The starting design was a 114-residue nanobody that sat with all three CDRs and part of its framework against helices and loops of the target, a zinc finger CHC2-type domain-containing protein from a marine sediment metagenome.

Target sequence: MLAMERSHEGRSTGASSAVYPPGEAPNGRGTERERQNMPGVDFSVLRREITMQQVLDLLDFQATSHSGDQLHGPCPVHGSTSAGSRVFSVNLSRGRYYCHKCESQGNQLELWSAVRDLPLYDAAVDLCGMLGREVPWIEQW

Starting nanobody: QVQLVESGGGLVQAEGSLRLSCLVSGDYSSNDIMGWYRQAPGKQREFVARILTRTKINYADSVRGRFTISKDNSKKTLYLQMGSLQPEDTAVYYCRLTGPPTYWGQGTQVTVSS

This is the structural model for those sequences.
């Protein structure tokens, strides 16, 4: 989204269906107003359909130990890797990780956000691109 | 399609330096994750270095401080500047581009003699 000023001038062109926006008044903060026009992302779909294993595969994570769904290995977040490191702990069934050194933690989307140094919204879009998947946009109205 | 071609390998004495290059042909995004891996004979491929963002770089601990990864988007080329080389760095070095799908180069041999 780019020359957005011109798109907001468009009358209900392209979308001829009877979808009408609500009569919402801005709350007076410019940056928050600019963000109100961004499409939403369905994070519940992403958490369900993108697994921790897929994210770990993108990062070429090499576990140093396994116990069922619990893996340990080098942390991809703070970037220091050594053979045999076990500071990064991840549970595949719960989809949660924790690093004992940098204390980063979260689900698979938060892992990608931390690794790519992106806000969660941007990380979700970026991750979809890296996996070759469409972003599950939430349409307004 | 994307193709990756590594170059710059060779024979070098211990404590020497080499610069590896990986030329990308085809579709290329400056946001793609690119990196270097290496595999010594009879061993598993191991991670060496990768660029995760324009400013975030990971290094294997065994090469931190000795190797520098960089890229030049205008030339579609990834570099690995290797300094203070030791015999343990002897391996085939592979360039990797992560995306849908992941691409690997054919590799370039680096041999470090005592």
């Amino acid at each position: 989204m780019l020359a957005m000023e011109r798109s907001h001038e468009g009358r209900s062109t392209g979308a001829s269906s009877a979808v009408y926006p609500p009569g919402e008044a801005p709350n007076g903060r410019g940056t928050e107003r600019e963000r109100q026009n961004m499409p939403g992302v369905d994070f519940s779909v992403l958490r369900r359909e993108i697994t921790m294993q897929q994210v770990l595969d993108l990062l070429d994570f090499q576990a140093t130990s396994h116990s069922g769904d619990q893996l340990h290995g080098p942390c991809p977040v703070h970037g220091s890797t050594s053979a045999g490191s076990r500071v990064f702990s991840v549970n595949l069934s719960r989809g949660r990780y924790y690093c004992h050194k940098c204390e980063s933690q979260g689900n698979q989307l938060e892992l990608w956000s931390a690794v790519r140094d992106l806000p969660l919204y941007d990380a979700a879009v970026d991750l979809c691109g890296m996996l070759g998947r469409e972003v599950p946009w939430i349409e307004q109205w | 399609q994307v193709q990756l071609v590594e170059s710059g390998g060779g024979l070098v004495q211990a404590e020497g330096s080499l610069r590896l290059s990986c030329l990308v042909s085809g579709d290329y995004s400056s946001n793609d994750i690119m990196g270097w891996y290496r595999q010594a004979p009879g061993k598993q491929r191991e991670f060496v270095a990768r660029i995760l963002t324009r400013t975030k770089i990971n290094y294997a601990d065994s090469v931190r401080g000795r190797f520098t990864i960089s890229k030049d988007n205008s030339k579609k080329t990834l570099y690995l500047q290797m300094g203070s080389l030791q015999p343990e760095d002897t391996a085939v070095y592979y360039c990797r581009l992560t995306g849908p799908p992941t691409y690997w180069g054919q590799g370039t041999q680096v041999t470090v003699s005592s």

All structures and binding effects here were computed and would need experimental confirmation. Numbering is sequential along each chain, without an antibody scheme.

The binder's Ile33 lay against target Trp112, Arg116 and Met130, while binder Asn31 and Leu52 hydrogen-bonded through their backbones to that arginine. In CDR3, Thr98 and Pro100 covered target Leu58 and the stretch from Met130 to Gly132. Framework Tyr37 and Arg45 engaged target Asp60.

The first step, T98V, left predicted binding about the same. Valine, with a methyl in place of threonine's hydroxyl, still met target Leu58, but both it and binder Ile33 lost target Met130. The starting design remained the incumbent, the best so far.

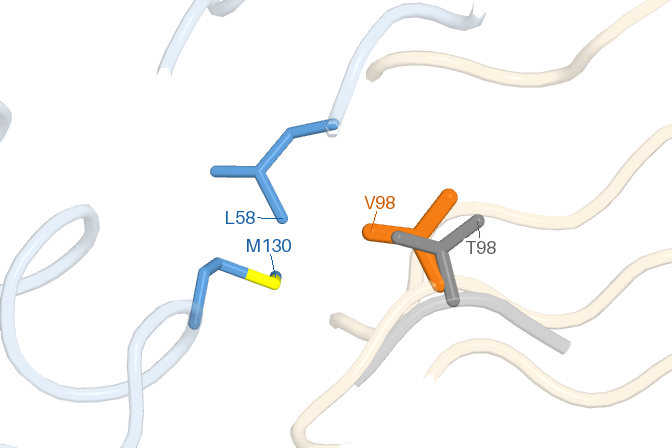
T98V beside target Leu58 and Met130, with the old side chain gray, the new one orange and target residues blue. These views use one predicted model apiece and draw its polar contacts as dashes; the text follows the consensus of the predictions, so the two can differ.

For Y28F, the predicted effect was neutral. Neither ring at this CDR1 position made lasting contact with the target, and tyrosine stayed.

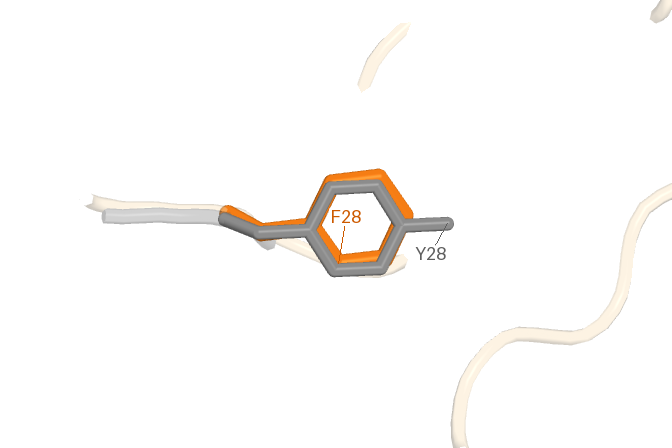
Y28F, with no target residue near enough to draw.

Together, I33L, T98I and G99T were predicted to impair binding severely. The variant could not be placed reliably. All three original residues had bordered target Met130, so crowding was plausible, though no single substitution could be blamed.

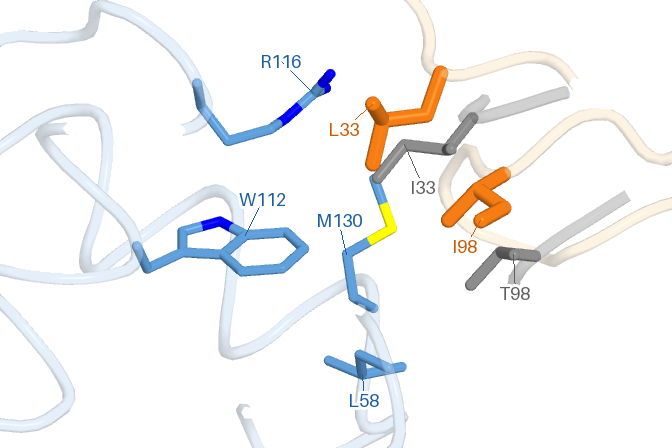
I33L and T98I with target Leu58, Trp112, Arg116 and Met130.

With L52I, T53S and P100K, the modelled interaction got stronger. In CDR2, Ile52 and Ser53 kept their predecessors' contacts with target Val115 and Arg116. Binder Lys100 still touched target Leu131 and traded proline's other packing for a backbone-to-backbone hydrogen bond with target Met130. The gain could not be apportioned, and all three entered the incumbent.

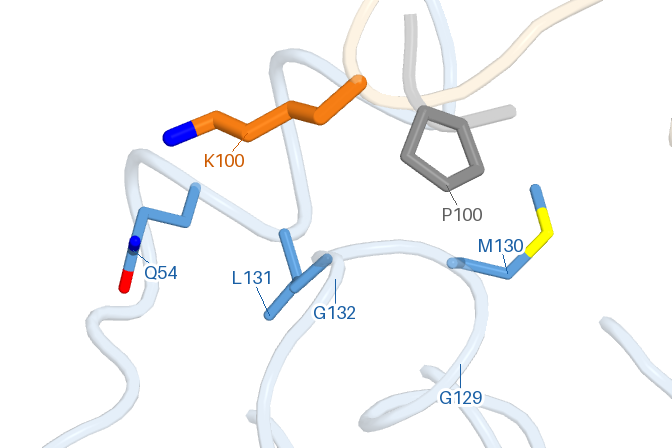
P100K near target Met130, Leu131 and Gly132.

The next step combined S53Y, R96K and G99D, with a strongly negative predicted effect. No dependable pose emerged. The substitutions may have crowded target Arg116, disturbed binder Arg96's salt bridge to target Asp60, or pressed a charge against hydrophobic target Leu58 and Met130.

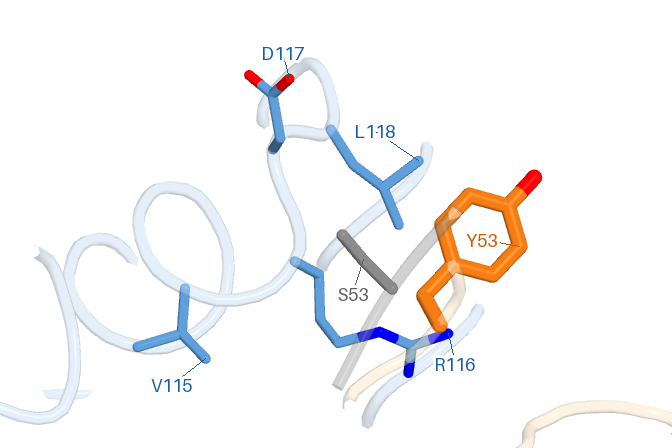
S53Y beside target Val115, Arg116, Asp117 and Leu118.

T98R alone made the modelled interaction much weaker. Threonine had rested on target Leu58, where a long, charged side chain probably fitted poorly, although the variant's placement was too uncertain to show this.

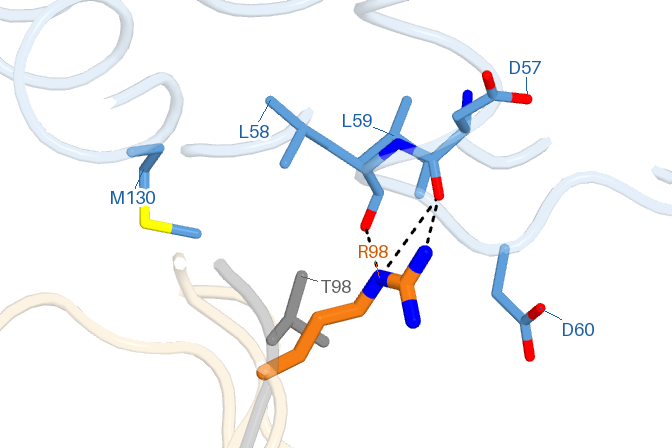
T98R with target Asp57, Leu58, Asp60 and Met130.

D32Y was predicted to improve binding and joined the incumbent. Neither residue touched the target consistently, but its CDR1 neighbour Asn31 gained a hydrogen bond to target Asp126. The benefit may have been indirect, through loop shape or the removal of a negative charge.

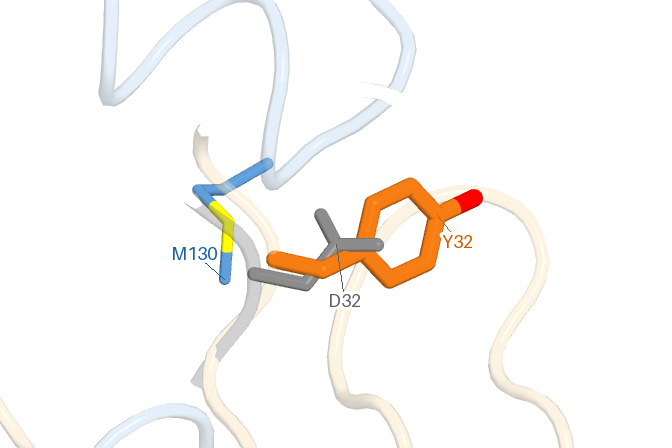
D32Y near target Met130.

I33Y, S53Y and I57G together had a large negative predicted effect and left the pose unresolved. Binder Ile33 and Ser53 had both leaned on target Arg116, where two tyrosines may have been too bulky. Binder Ile57 had no stable contact, but glycine there could have loosened CDR2.

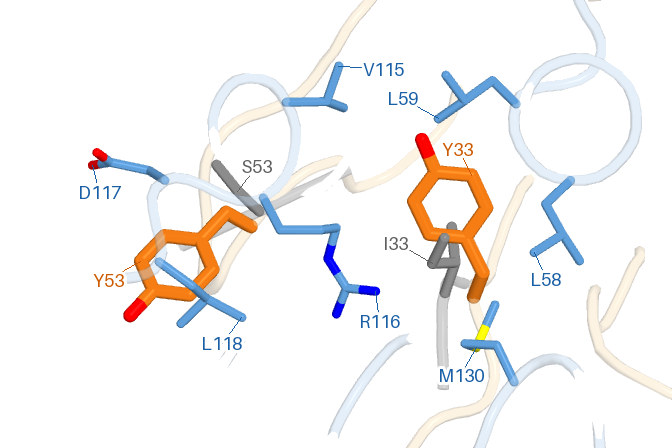
I33Y and S53Y around target Val115, Arg116 and Met130.

The modelled interaction weakened sharply with N31D, I52N and G99K. Without a trustworthy pose, the causes remained conjecture. Binder Asp31 might have repelled target Asp126, which asparagine had hydrogen-bonded, and the polar binder Asn52 might have suited target Val115 less well than isoleucine.

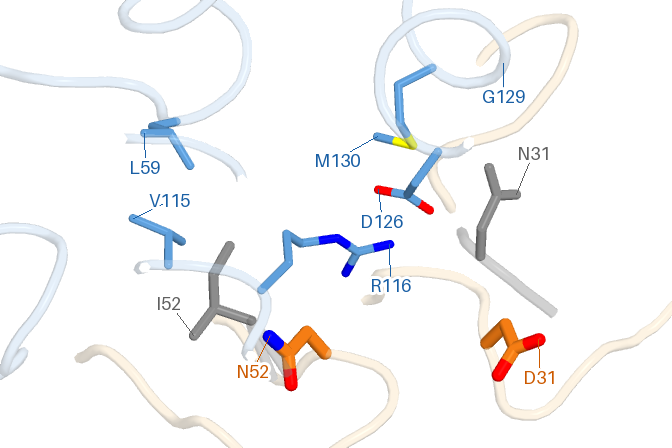
N31D and I52N laid onto the earlier design's pose, with target Val115, Arg116 and Asp126.

A step carrying I33L, S53G and T55N was predicted to impair binding greatly. Binder Leu33 retained isoleucine's partners, but in CDR2, Gly53 only grazed target Arg116 and Asn55 lost threonine's hydrogen bond to target Asp117. Those losses offered a likely explanation, without clearing the leucine.

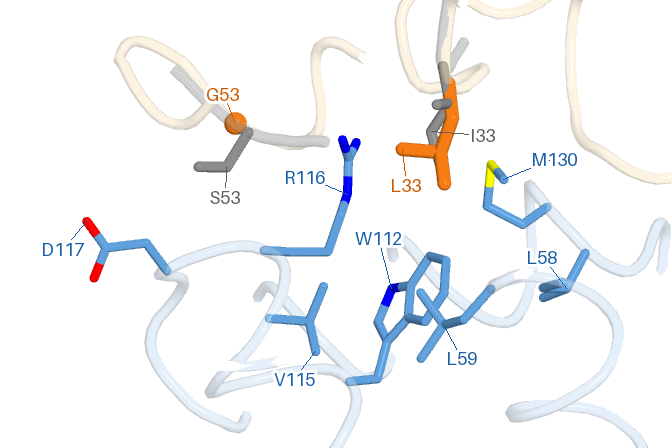
I33L and S53G with target Trp112, Arg116, Asp117 and Met130.

For Y32D, K100P and T102E, the predicted effect was negative. With aspartate back in CDR1, binder Asn31 lost its bond to target Asp126. In CDR3, Pro100 kept target Leu131 but not Gly132, and position 102 made no steady contact before or after. The result was consistent with undoing the D32Y gain.

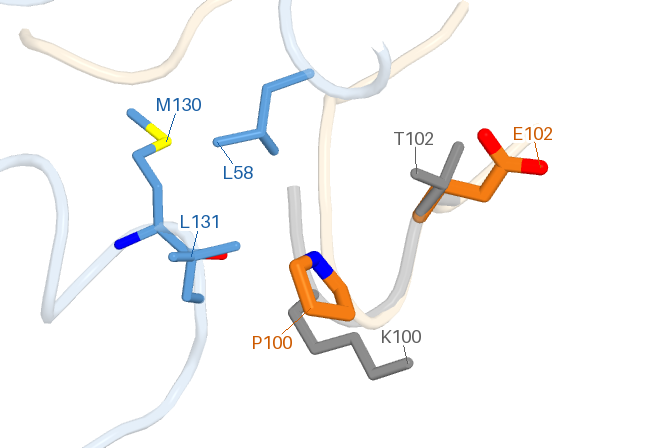
K100P and T102E near target Leu58, Met130 and Leu131, with the old binder laid onto the new pose.

T98R, now on the incumbent containing Tyr32, again made the modelled interaction far weaker. This time the arginine hydrogen-bonded to the backbone of target Asp57 and formed a salt bridge with target Asp60. However, binder Ile33 came off target Arg116, and binder Arg50 lost the backbone of target Leu59. Accommodating arginine apparently cost more than its new bonds returned.

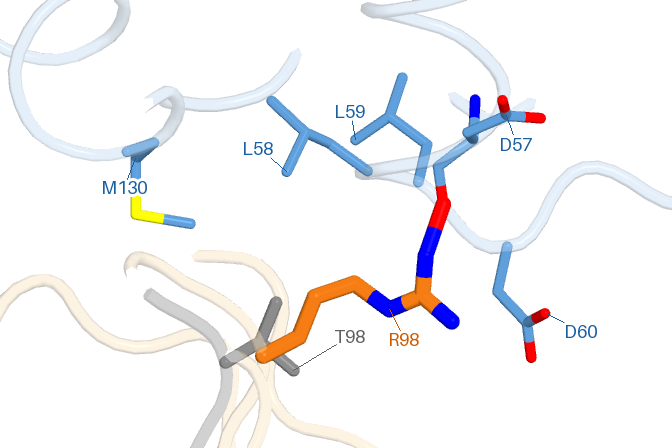
T98R among target Asp57, Leu58, Leu59 and Asp60.

I52L, T98A and K100P together made little difference to predicted binding, so the incumbent stood. Binder Leu52 and Ala98 preserved the existing contacts, and proline stayed on target Leu131. Elsewhere, binder Asp61 gained a backbone bond to target Thr81, perhaps offsetting losses that included binder Asn31's bond to target Asp126 and binder Arg96's salt bridge.

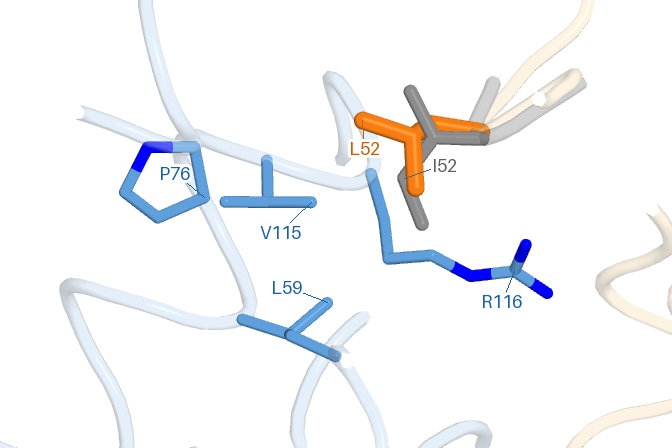
I52L beside target Leu59, Pro76, Val115 and Arg116.

I33F was predicted to impair binding. The ring kept target Arg116 and Met130 and also reached target Leu59 and Trp112, so the contacts did not explain the decline. The site may favor a more compact shape.

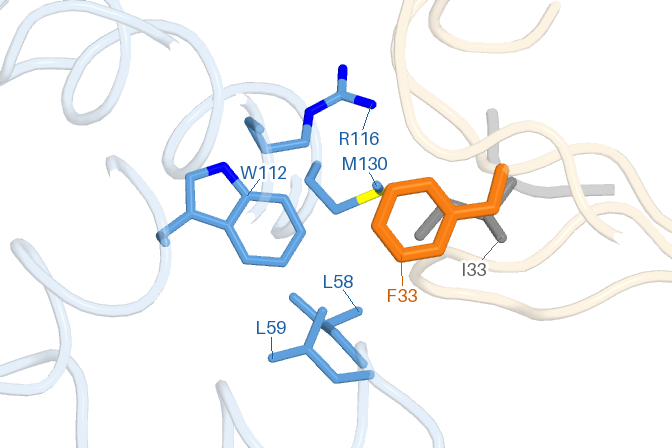
I33F with target Leu59, Trp112, Arg116 and Met130.

K100P by itself had a positive predicted effect and was kept. Lysine had lain against target Leu131 and Gly132, whereas proline settled on target Met130 and Gly132. Its rigid, nonpolar ring may have suited the methionine and steadied CDR3.

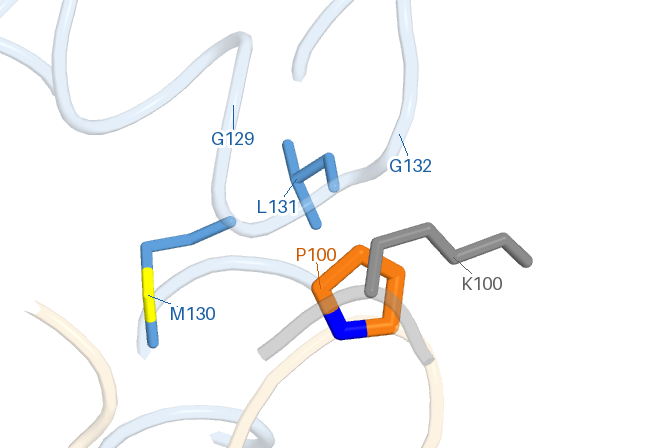
K100P beside target Gly129, Met130, Leu131 and Gly132.

This gave the best design overall, with a modelled interaction far stronger than the start and a confidently predicted interface. It carried D32Y, L52I and T53S. Since restoring proline helped, the earlier three-substitution gain probably came from one or both CDR2 changes.

Final nanobody: QVQLVESGGGLVQAEGSLRLSCLVSGDYSSNYIMGWYRQAPGKQREFVARIISRTKINYADSVRGRFTISKDNSKKTLYLQMGSLQPEDTAVYYCRLTGPPTYWGQGTQVTVSS

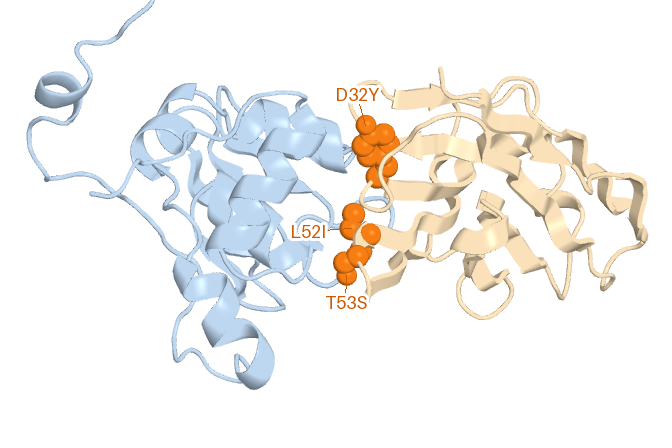
The final complex, with the target pale blue, the binder pale orange and side chains that differ from the start as orange spheres.

The predictions favored compact binder side chains around target Val115, Arg116 and Met130: aliphatic Ile33 and Ile52, small Ser53, and Pro100. Around these, they favored a polar rim, with binder Asn31 on target Asp126, binder Thr55 on target Asp117, and binder Tyr37 and Arg96 on target Asp60. The binder's Arg50 and Lys56 bonded to target backbone, its Asp61 met target Thr81 and Ser82, and its Tyr32 helped without steady contact. The predictions argued against phenylalanine at binder position 33 and arginine at 98, even where these added contacts. Tyrosine or glycine at binder position 53 and larger residues at 99 also looked risky, though they were tested only in combinations.